Designing a minibinder for the tryptophan synthase alpha chain

The binder covers a patch of the tryptophan synthase alpha chain from Pseudomonadota where a loop, rich in proline and acidic residues, runs between stretches of helix. The patch combines exposed carboxylates and a nearby arginine with nonpolar surface, including aromatic rings. The binder is a helical protein of 63 residues.

Target sequence: MNNIAQTFKNGKVLIPYITCGDPDLAVTADVIKTVDQTGADIIELGIPFSDPAGEPPIAQRASARALKGGVTTDKVFSMAEKLQSEIKAPFVIMTYANVVFGYGTERFLKRCQETGIKGLLLPDVPFEEKDDFAPLCRKYGVELISMLSTSSGKRVPKIASEAEGFLYGIAAPDATNSEEDVCSKLKAMVCEAKDANPQIPCCIDANGLELEQIQEVLQFADGIVIGAPLLQLLEEKGAEAVNPIREYIGRLKQVMG

Starting binder sequence: MTEREKALLYYYAYKIKIFVEKHGEDEEIFSALVSKLMERAEKNGIENPEDFIELVVKVAERL

In silico complex, binder last:
């Protein structure tokens, strides 16, 4: 498996998001192998949580299906462990503070190290509270991935200057109600981050963006995160989603060029 | 309340929820957690840390 920094050396990075256990971990494993073979550069593994504050309805339904099917954090680690010799893309876990706390924070990060997980993203942990996790992340060789939002304002330079791996950028909910288009706001945020830390890659959450907007974002960002189209295919087709996902990722990679 | 303040509110509320689930209603230990969170809130620029933490506790009760 590549480390996170190496993935950005060869062009624009594609980061598919997959809810682990939706519909089950066997299908999740097949999807992971498929996106890796089709051109994923980093694979974001969602560990579901019963109260994922701020997730869109599609992601909430995916988490509910996985939890109802019995996914656990241990089972996600076991799957990742089996896959680490079969895939090239590094894994980044996305989950919530309660999942990590409930598992035991040091135990969780030790398992990341043992199973080859390279990064951790915790959307509900504010930047100012990252020290609850950052020392243990360093101890076990896991990069704590920082988020930026179009609403981060004055905090962007400090967040960027302390970032590891890459920055995960999102459009805040009120960005879609502005006269200024969302891509202009995202560009301003990325430019400010790069001014503070020229070495840090910036990836944009492209969920909800049209293809033309994705192409525009890639003029200033180093990569994109895409999950909702995959989650929709899994909701609609279950195990039959693997081939449609391959086709979708293939088309997206062609557009990313 | 700013988006940053909302994020701190919910994060602190989750910390309290897990603490209570693990330790129950031990008042001495709970007061120590509340005092620590109040200090963090002040460090993070919350203008009225006491009122903020009171709201945190109320939100935690609904989680």
């Amino acid at each position: 498996m590549n480390n996170i920094a190496q993935t950005f050396k060869n062009g624009k990075v594609l980061i598919p998001y997959i809810t682990c256990g939706d519909p089950d971990l066997a299908v999740t494993a097949d999807v992971i192998k498929t996106v890796d073979q089709t051109g994923a550069d980093i694979i974001e593994l969602g560990i579901p949580f019963s109260d994922p504050a701020g997730e869109p309805p599609i992601a909430q339904r995916a988490s509910a299906r996985a939890l109802k099917g019995g996914v656990t954090t241990d089972k996600v680690f076991s799957m990742a462990e089996k896959l680490q010799s079969e895939i090239k893309a590094p894994f980044v876990i996305m989950t919530y503070a309660n999942v990590v706390f409930g598992y035991g924070t040091e135990r969780f990060l030790k398992r990341c190290q043992e199973t080859g997980i390279k990064g951790l993203l915790l959307p509900d942990v504010p930047f100012e509270e990252k020290d609850d996790f950052a020392p243990l992340c360093r101890k076990y060789g896991v990069e704590l991935i920082s988020m930026l939002s179009t609403s981060s304002g004055k905090r962007v330079p400090k967040i960027a200057s302390e970032a590891e791996g890459f920055l995960y950028g999102i459009a805040a909910p009120d960005a879609t109600n502005s006269e200024e288009d969302v891509c202009s706001k995202l560009k301003a945020m990325v430019c400010e981050a790069k001014d503070a830390n020229p070495q840090i890659p910036c990836c944009i959450d492209a969920n909800g963006l049209e293809l033309e907007q994705i192409q525009e974002v890639l003029q200033f960002a180093d990569g994109i995160v895409i999950g909702a189209p995959l989650l929709q295919l899994l909701e609609e087709k279950g195990a039959e989603a693997v081939n449609p996902i391959r086709e979708y990722i293939g088309r997206l990679k062609q557009v990313m060029g | 309340m700013t988006e940053r303040e909302k994020a701190l509110l919910y994060y602190y509320a989750y910390k309290i929820k897990i603490f209570v689930e693990k330790h129950g209603e031990d008042e001495e230990i709970f007061s120590a957690l509340v005092s620590k969170l109040m200090e963090r809130a002040e460090k993070n620029g919350i203008e009225n840390p006491e009122d903020f933490i009171e709201l945190v506790v109320k939100v935690a009760e609904r989680l």

All structures here are computed, and every effect on binding is an estimate drawn from them that no experiment has tested.

At the start, the binder's first helix lies across the patch. Its Arg4 sits by target Glu128 and Arg155, Leu8 by Pro126, and Tyr11 among Ala97, Phe101, Val125, Pro126, Glu129 and Asp132. Further along, binder Tyr12 meets target Glu129, Tyr14 meets Asp51 and Asn98, Lys15 meets Asp132, and Ile18 meets Phe101. The second helix brings Arg40 and Asn44 to the acidic residues. Each design below is made from, and compared with, the best one so far, called the template.

1. What does N44L/R62Q, which alters the binder's second and third helices, do to predicted binding? Result: The design ranks about level with the template, which is kept. Binder Asn44 originally rests against target Glu128 and hydrogen-bonds to Glu129, while Arg62 has no lasting contact with the target. Leucine cannot form that side-chain hydrogen bond, but the variant's placement is too uncertain to show what either new residue does, so the contacts cannot explain the tie.

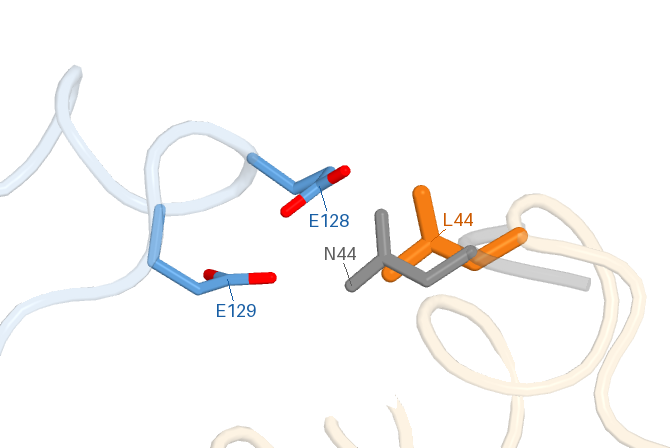
N44L is shown beside target Glu128 and Glu129, with the old side chain in gray, the new one in orange and target residues in blue, as in all the close-ups. Each close-up shows one of several predicted models, with close polar atoms joined by dashes; the description keeps to bonds found in a majority of the models.

2. How does A7F, which puts an aromatic ring in place of a methyl group on the first helix, compare? Result: It underperforms in silico and is dropped. Binder Ala7 only grazes target Pro126, and with Phe7 the complex cannot be modelled reliably. A large, rigid ring may be hard to accommodate so close to the target loop.

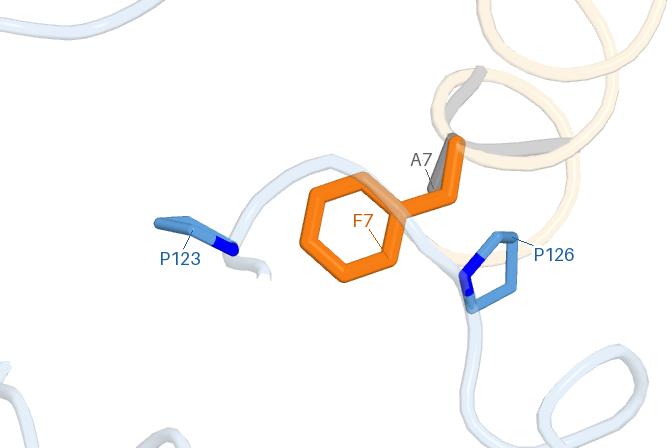
A7F is overlaid on the template's pose, near target Pro123 and Pro126.

3. What follows from R4F, near the start of the first helix? Result: The substitution is predicted to strengthen binding, and this design becomes the template. Binder Arg4 forms a salt bridge with target Glu128, but it also lies against Arg155, bringing like charges together. Phe4 gives up the salt bridge and nestles against both residues, while binder Leu8 shifts from target Pro126 to Glu129. A neutral ring plausibly suits this mixed-charge site because it covers the long side chains of both neighbors and repels neither.

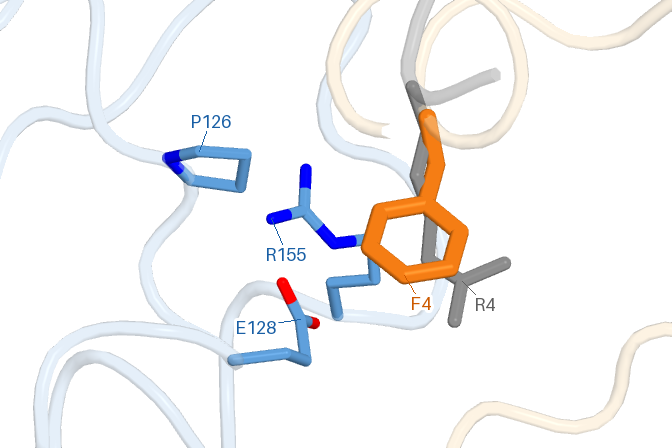
R4F is shown with target Pro126, Glu128 and Arg155.

4. What is the effect of K15Y, further along the same helix? Result: It is predicted to be harmless but no help, so Lys15 stays. Binder Lys15 leans on target Phe101 and makes a salt bridge with Asp132. Tyr15 keeps the Phe101 contact and loses the bridge. Either that charge pair contributes little, or contact between the aromatic rings makes up for it.

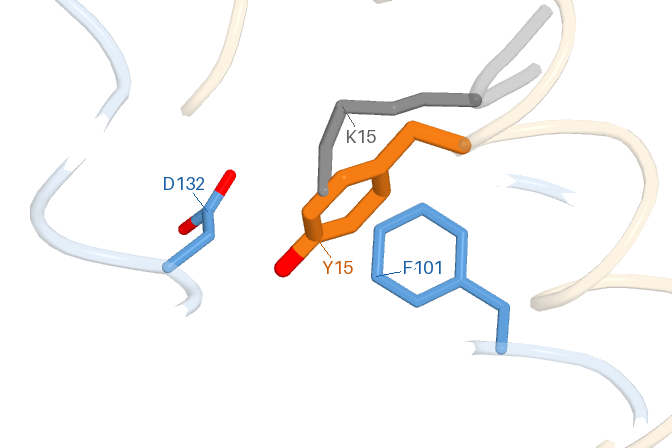
K15Y is shown with target Phe101 and Asp132.

5. How does F4Y/L8M, a pair of substitutions one helical turn apart, fare? Result: The design ranks lower, and neither substitution is kept. In the template, binder Phe4 covers target Glu128 and Arg155, and Leu8 touches Glu129. The variant has no dependable binding geometry to compare with this. Both changes look mild, an added hydroxyl and a more flexible nonpolar chain, but because they come together the decline cannot be assigned to either.

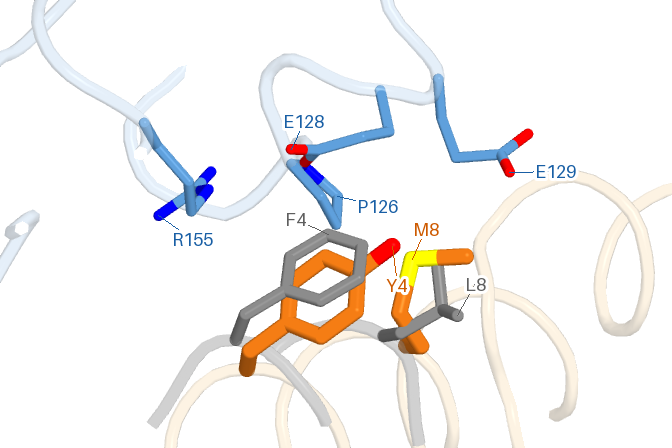
F4Y/L8M is shown with target Pro126, Glu128, Glu129 and Arg155.

6. What happens with Y11F, which removes a hydroxyl from the middle of the first helix? Result: It is expected to reduce affinity, so Tyr11 is retained. Binder Tyr11 sits against target Ala97, Val125, Pro126 and Glu129 and hydrogen-bonds to Asp132. Phe11 keeps the packing and adds Phe101 and Phe133, but has no hydroxyl to offer Asp132. Elsewhere, binder Arg40 loses its salt bridge to Asp132 and gains a hydrogen bond to the Glu128 backbone, and Leu8 regains Pro126. The extra nonpolar contact apparently does not repay the loss of these polar partners for Asp132.

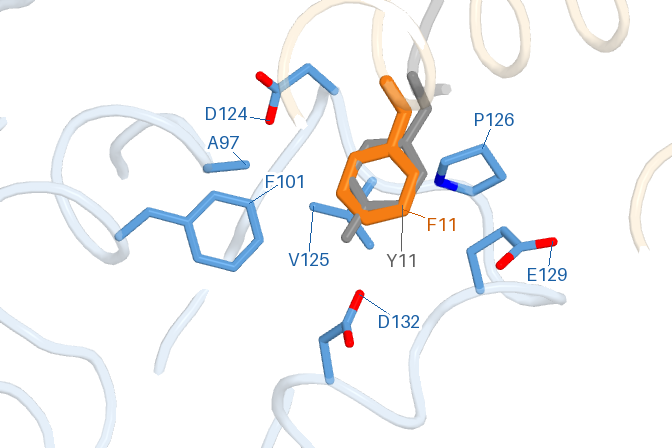
Y11F is shown among target Ala97, Phe101, Val125, Pro126, Glu129 and Asp132.

7. Where does Y11W/K15Y stand against the template? Result: The pair is predicted to weaken binding and is discarded. The model gives no trustworthy placement for the variant, so its contacts are unknown. Since K15Y alone is neutral, suspicion falls on Trp11, which is bulkier than tyrosine and lacks the hydroxyl that reaches target Asp132. The combination could also matter, as it replaces both of the first helix's polar partners for that aspartate.

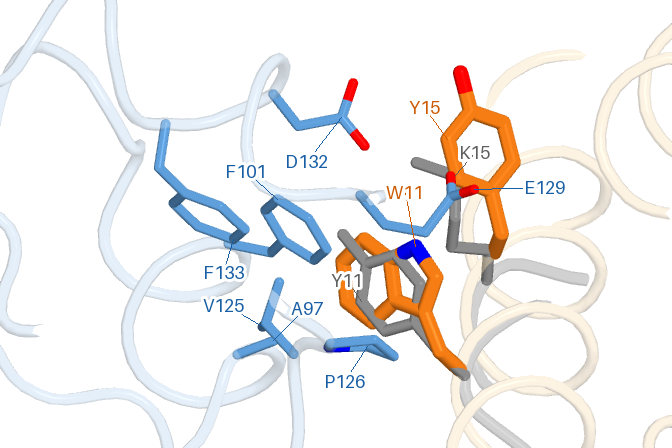
Y11W/K15Y is shown with target residues including Phe101, Pro126, Glu129, Asp132 and Phe133.

8. What does F4N, which introduces a short polar side chain, do? Result: It is predicted to be harmful, and Phe4 remains. With Asn4 the binder's position on the target is unresolved. Asparagine is probably too small to reproduce the ring's coverage of target Glu128 and Arg155.

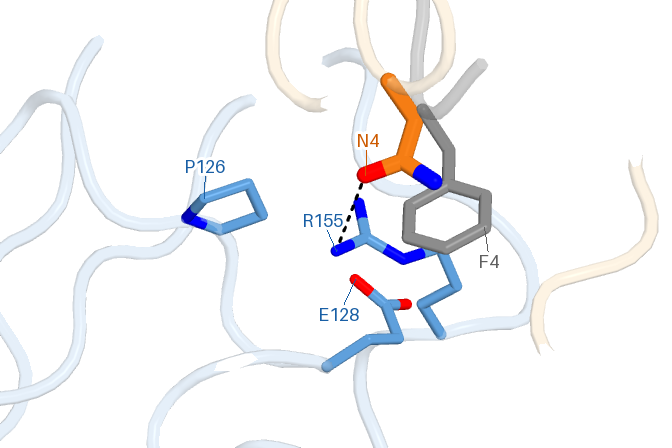
F4N is shown with target Pro126, Glu128 and Arg155.

9. How does I18L, an exchange of isomers late in the first helix, affect the ranking? Result: The ranking is essentially unchanged, and the template keeps Ile18. That binder residue touches target Asn98 and Phe101, whereas Leu18 touches only Phe101. The position seems tolerant of a different branching pattern, and its contact with Asn98 appears dispensable.

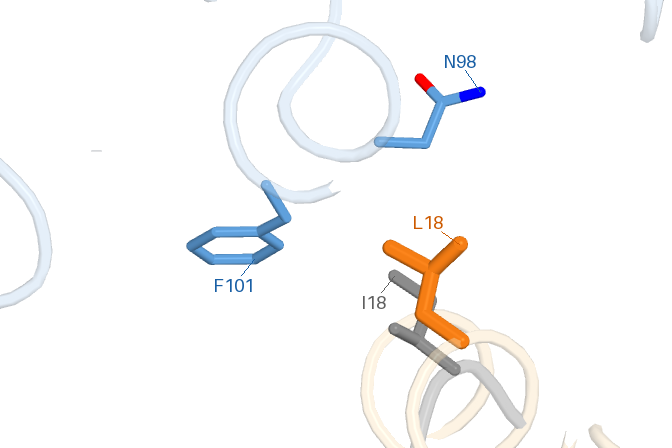
I18L is shown with target Asn98 and Phe101.

10. What about F4Q, whose amide side chain is longer than asparagine's? Result: The template outperforms it in silico and is retained. Binder Gln4 touches target Glu128 and hydrogen-bonds to it, but loses the contact that Phe4 makes with Arg155. New contacts from binder Ala7 and Leu8 to target Pro126, and from Asn44 to Glu128, do not compensate. Together with F4N, this suggests that being uncharged is only part of phenylalanine's advantage, and that its broad face against Arg155 also counts.

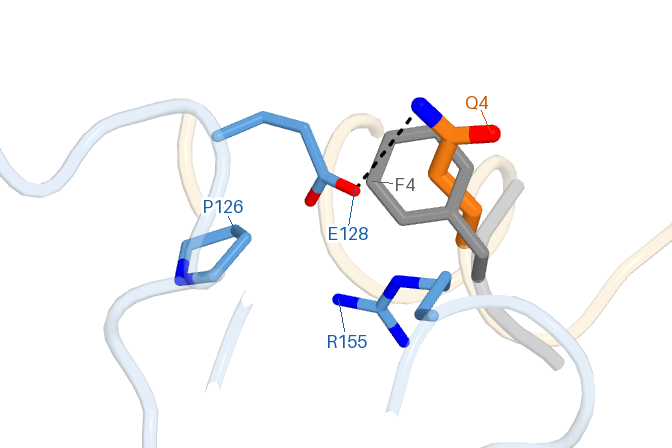
F4Q is shown with target Pro126, Glu128 and Arg155.

11. What comes of A7Q, which places a flexible polar side chain on the first helix? Result: It is expected to enhance affinity and is carried into the template. Where binder Ala7 just brushes target Pro126, Gln7 lies along it and hydrogen-bonds to the backbone of Pro123. Loops often leave backbone groups free to accept a partner, and glutamine seems long and slender enough to reach one here without crowding.

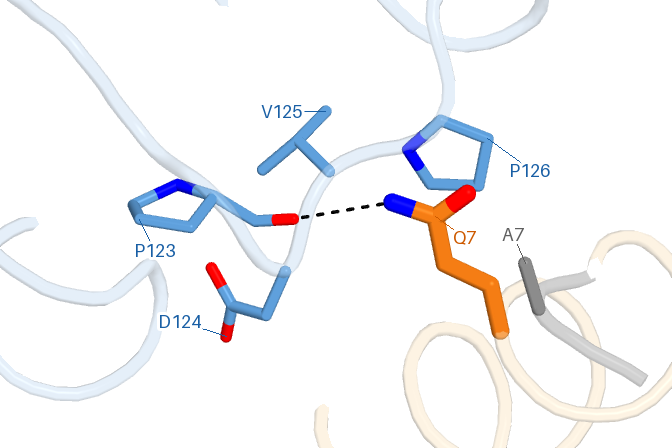
A7Q is shown beside the target loop from Pro123 to Pro126.

12. How does Q7Y, at the same position, compare? Result: This design ranks far lower, and Gln7 stays. Binder Tyr7 preserves the hydrogen bond to the target Pro123 backbone, adds one to the Val125 backbone, and presses against Asp124, Val125 and Pro126. These richer contacts do not explain the large drop. Since phenylalanine also does poorly here, an aromatic ring may strain the fit against the loop in a way that contacts alone conceal.

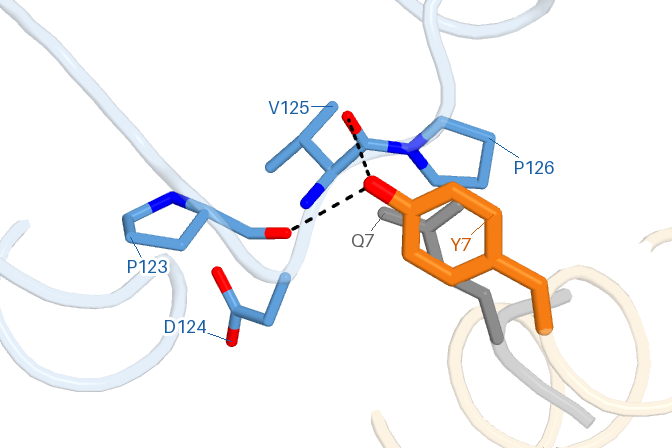
Q7Y is shown with target Pro123, Asp124, Val125 and Pro126.

13. What is the effect of Y14V, which trades a ring on the first helix for a small branched side chain? Result: It outperforms the template in silico and replaces it. By this stage binder Tyr14 only rests against target Asn98, without the hydrogen bond to Asp51 seen in the starting model. Val14 keeps Asn98 and also reaches Phe101. A compact nonpolar group may fit this helical surface better than a long ring with an unused hydroxyl.

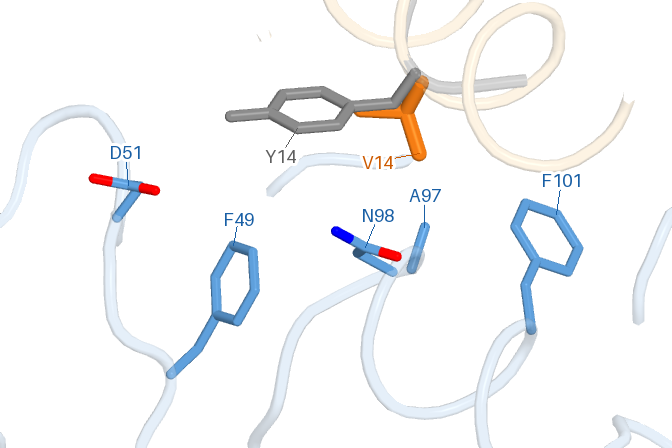
Y14V is shown with target residues including Asp51, Ala97, Asn98 and Phe101.

14. How does Y10H/I18A, which shrinks two side chains on the first helix, fare? Result: The pair is predicted to be helpful, and both substitutions join the template. Binder Tyr10 lies against target Asp124, which His10 scarcely reaches, while Ala18 maintains the contact that Ile18 makes with Phe101. Less bulk might let the helix settle more comfortably, but no new contact accounts for the gain, and neither substitution can be credited alone.

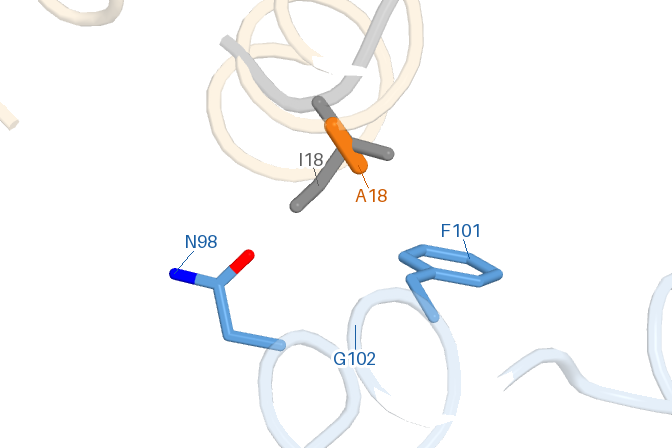
I18A is shown with target Asn98, Phe101 and Gly102.

15. What does D26N/E42K, which removes negative charge from a binder loop and the second helix, do? Result: It leaves predicted binding about the same and is not adopted. Neither position engages the target consistently, before or after the change. Making the binder more positive might be thought to suit an acidic patch, but these residues are probably too far from it to matter.

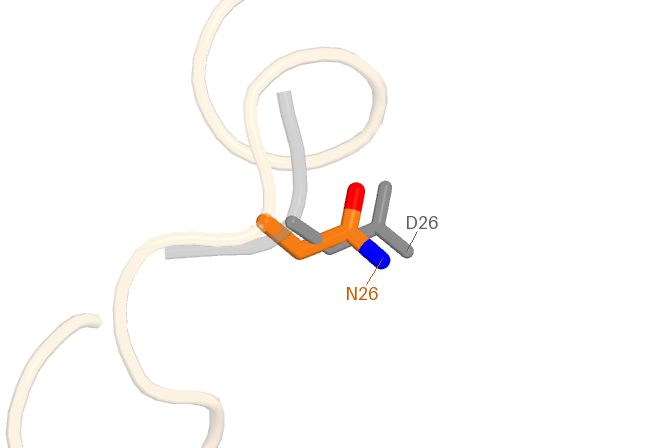
D26N is shown with no target residue close enough to be drawn.

The best design overall is design 14, which carries R4F/A7Q/Y10H/Y14V/I18A, all on the first helix. It ranks far higher than the starting binder, and its interface is predicted with confidence.

Final binder sequence: MTEFEKQLLHYYAVKIKAFVEKHGEDEEIFSALVSKLMERAEKNGIENPEDFIELVVKVAERL

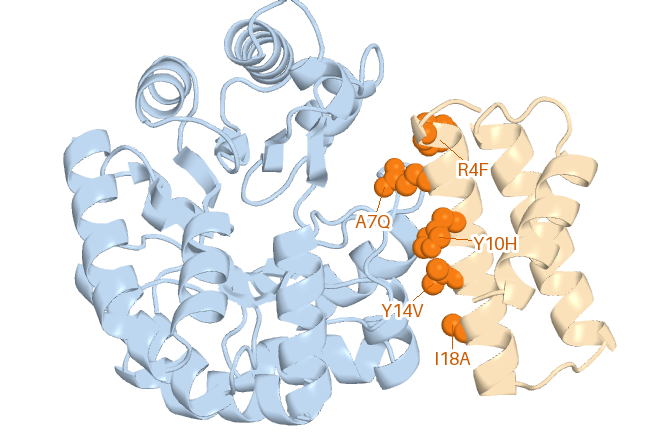
The whole final complex is shown with the target in pale blue, the binder in pale orange and the side chains that differ from the start as orange spheres.

For this target, the predictions favor a helix anchored by tyrosine at binder position 11. Its ring sits among target Ala97, Phe101, Val125, Pro126, Glu129 and Phe133, and its hydroxyl bonds to Asp132. They favor phenylalanine at binder position 4, spanning target Glu128 and Arg155, and glutamine at position 7, reaching the Pro123 backbone. Beside target Phe101, they favor a compact nonpolar residue such as valine at binder position 14. Alanine suffices at position 18, though its benefit is seen only together with His10.

Around this core, binder Leu8 touches target Glu129, Tyr12 and Asn44 hydrogen-bond to it, and Arg40 forms salt bridges with Glu129 and Asp132. None of these binder residues is varied alone, so their individual importance is unknown. Binder Lys15 also pairs with Asp132, although tyrosine serves about as well there.

The predictions argue against arginine or an amide side chain at binder position 4, aromatic rings at position 7, and giving up the hydroxyl at position 11. They show no reward for the charge changes made away from the interface, and they favor side chains that match the local shape and polarity over those that simply touch more of the target.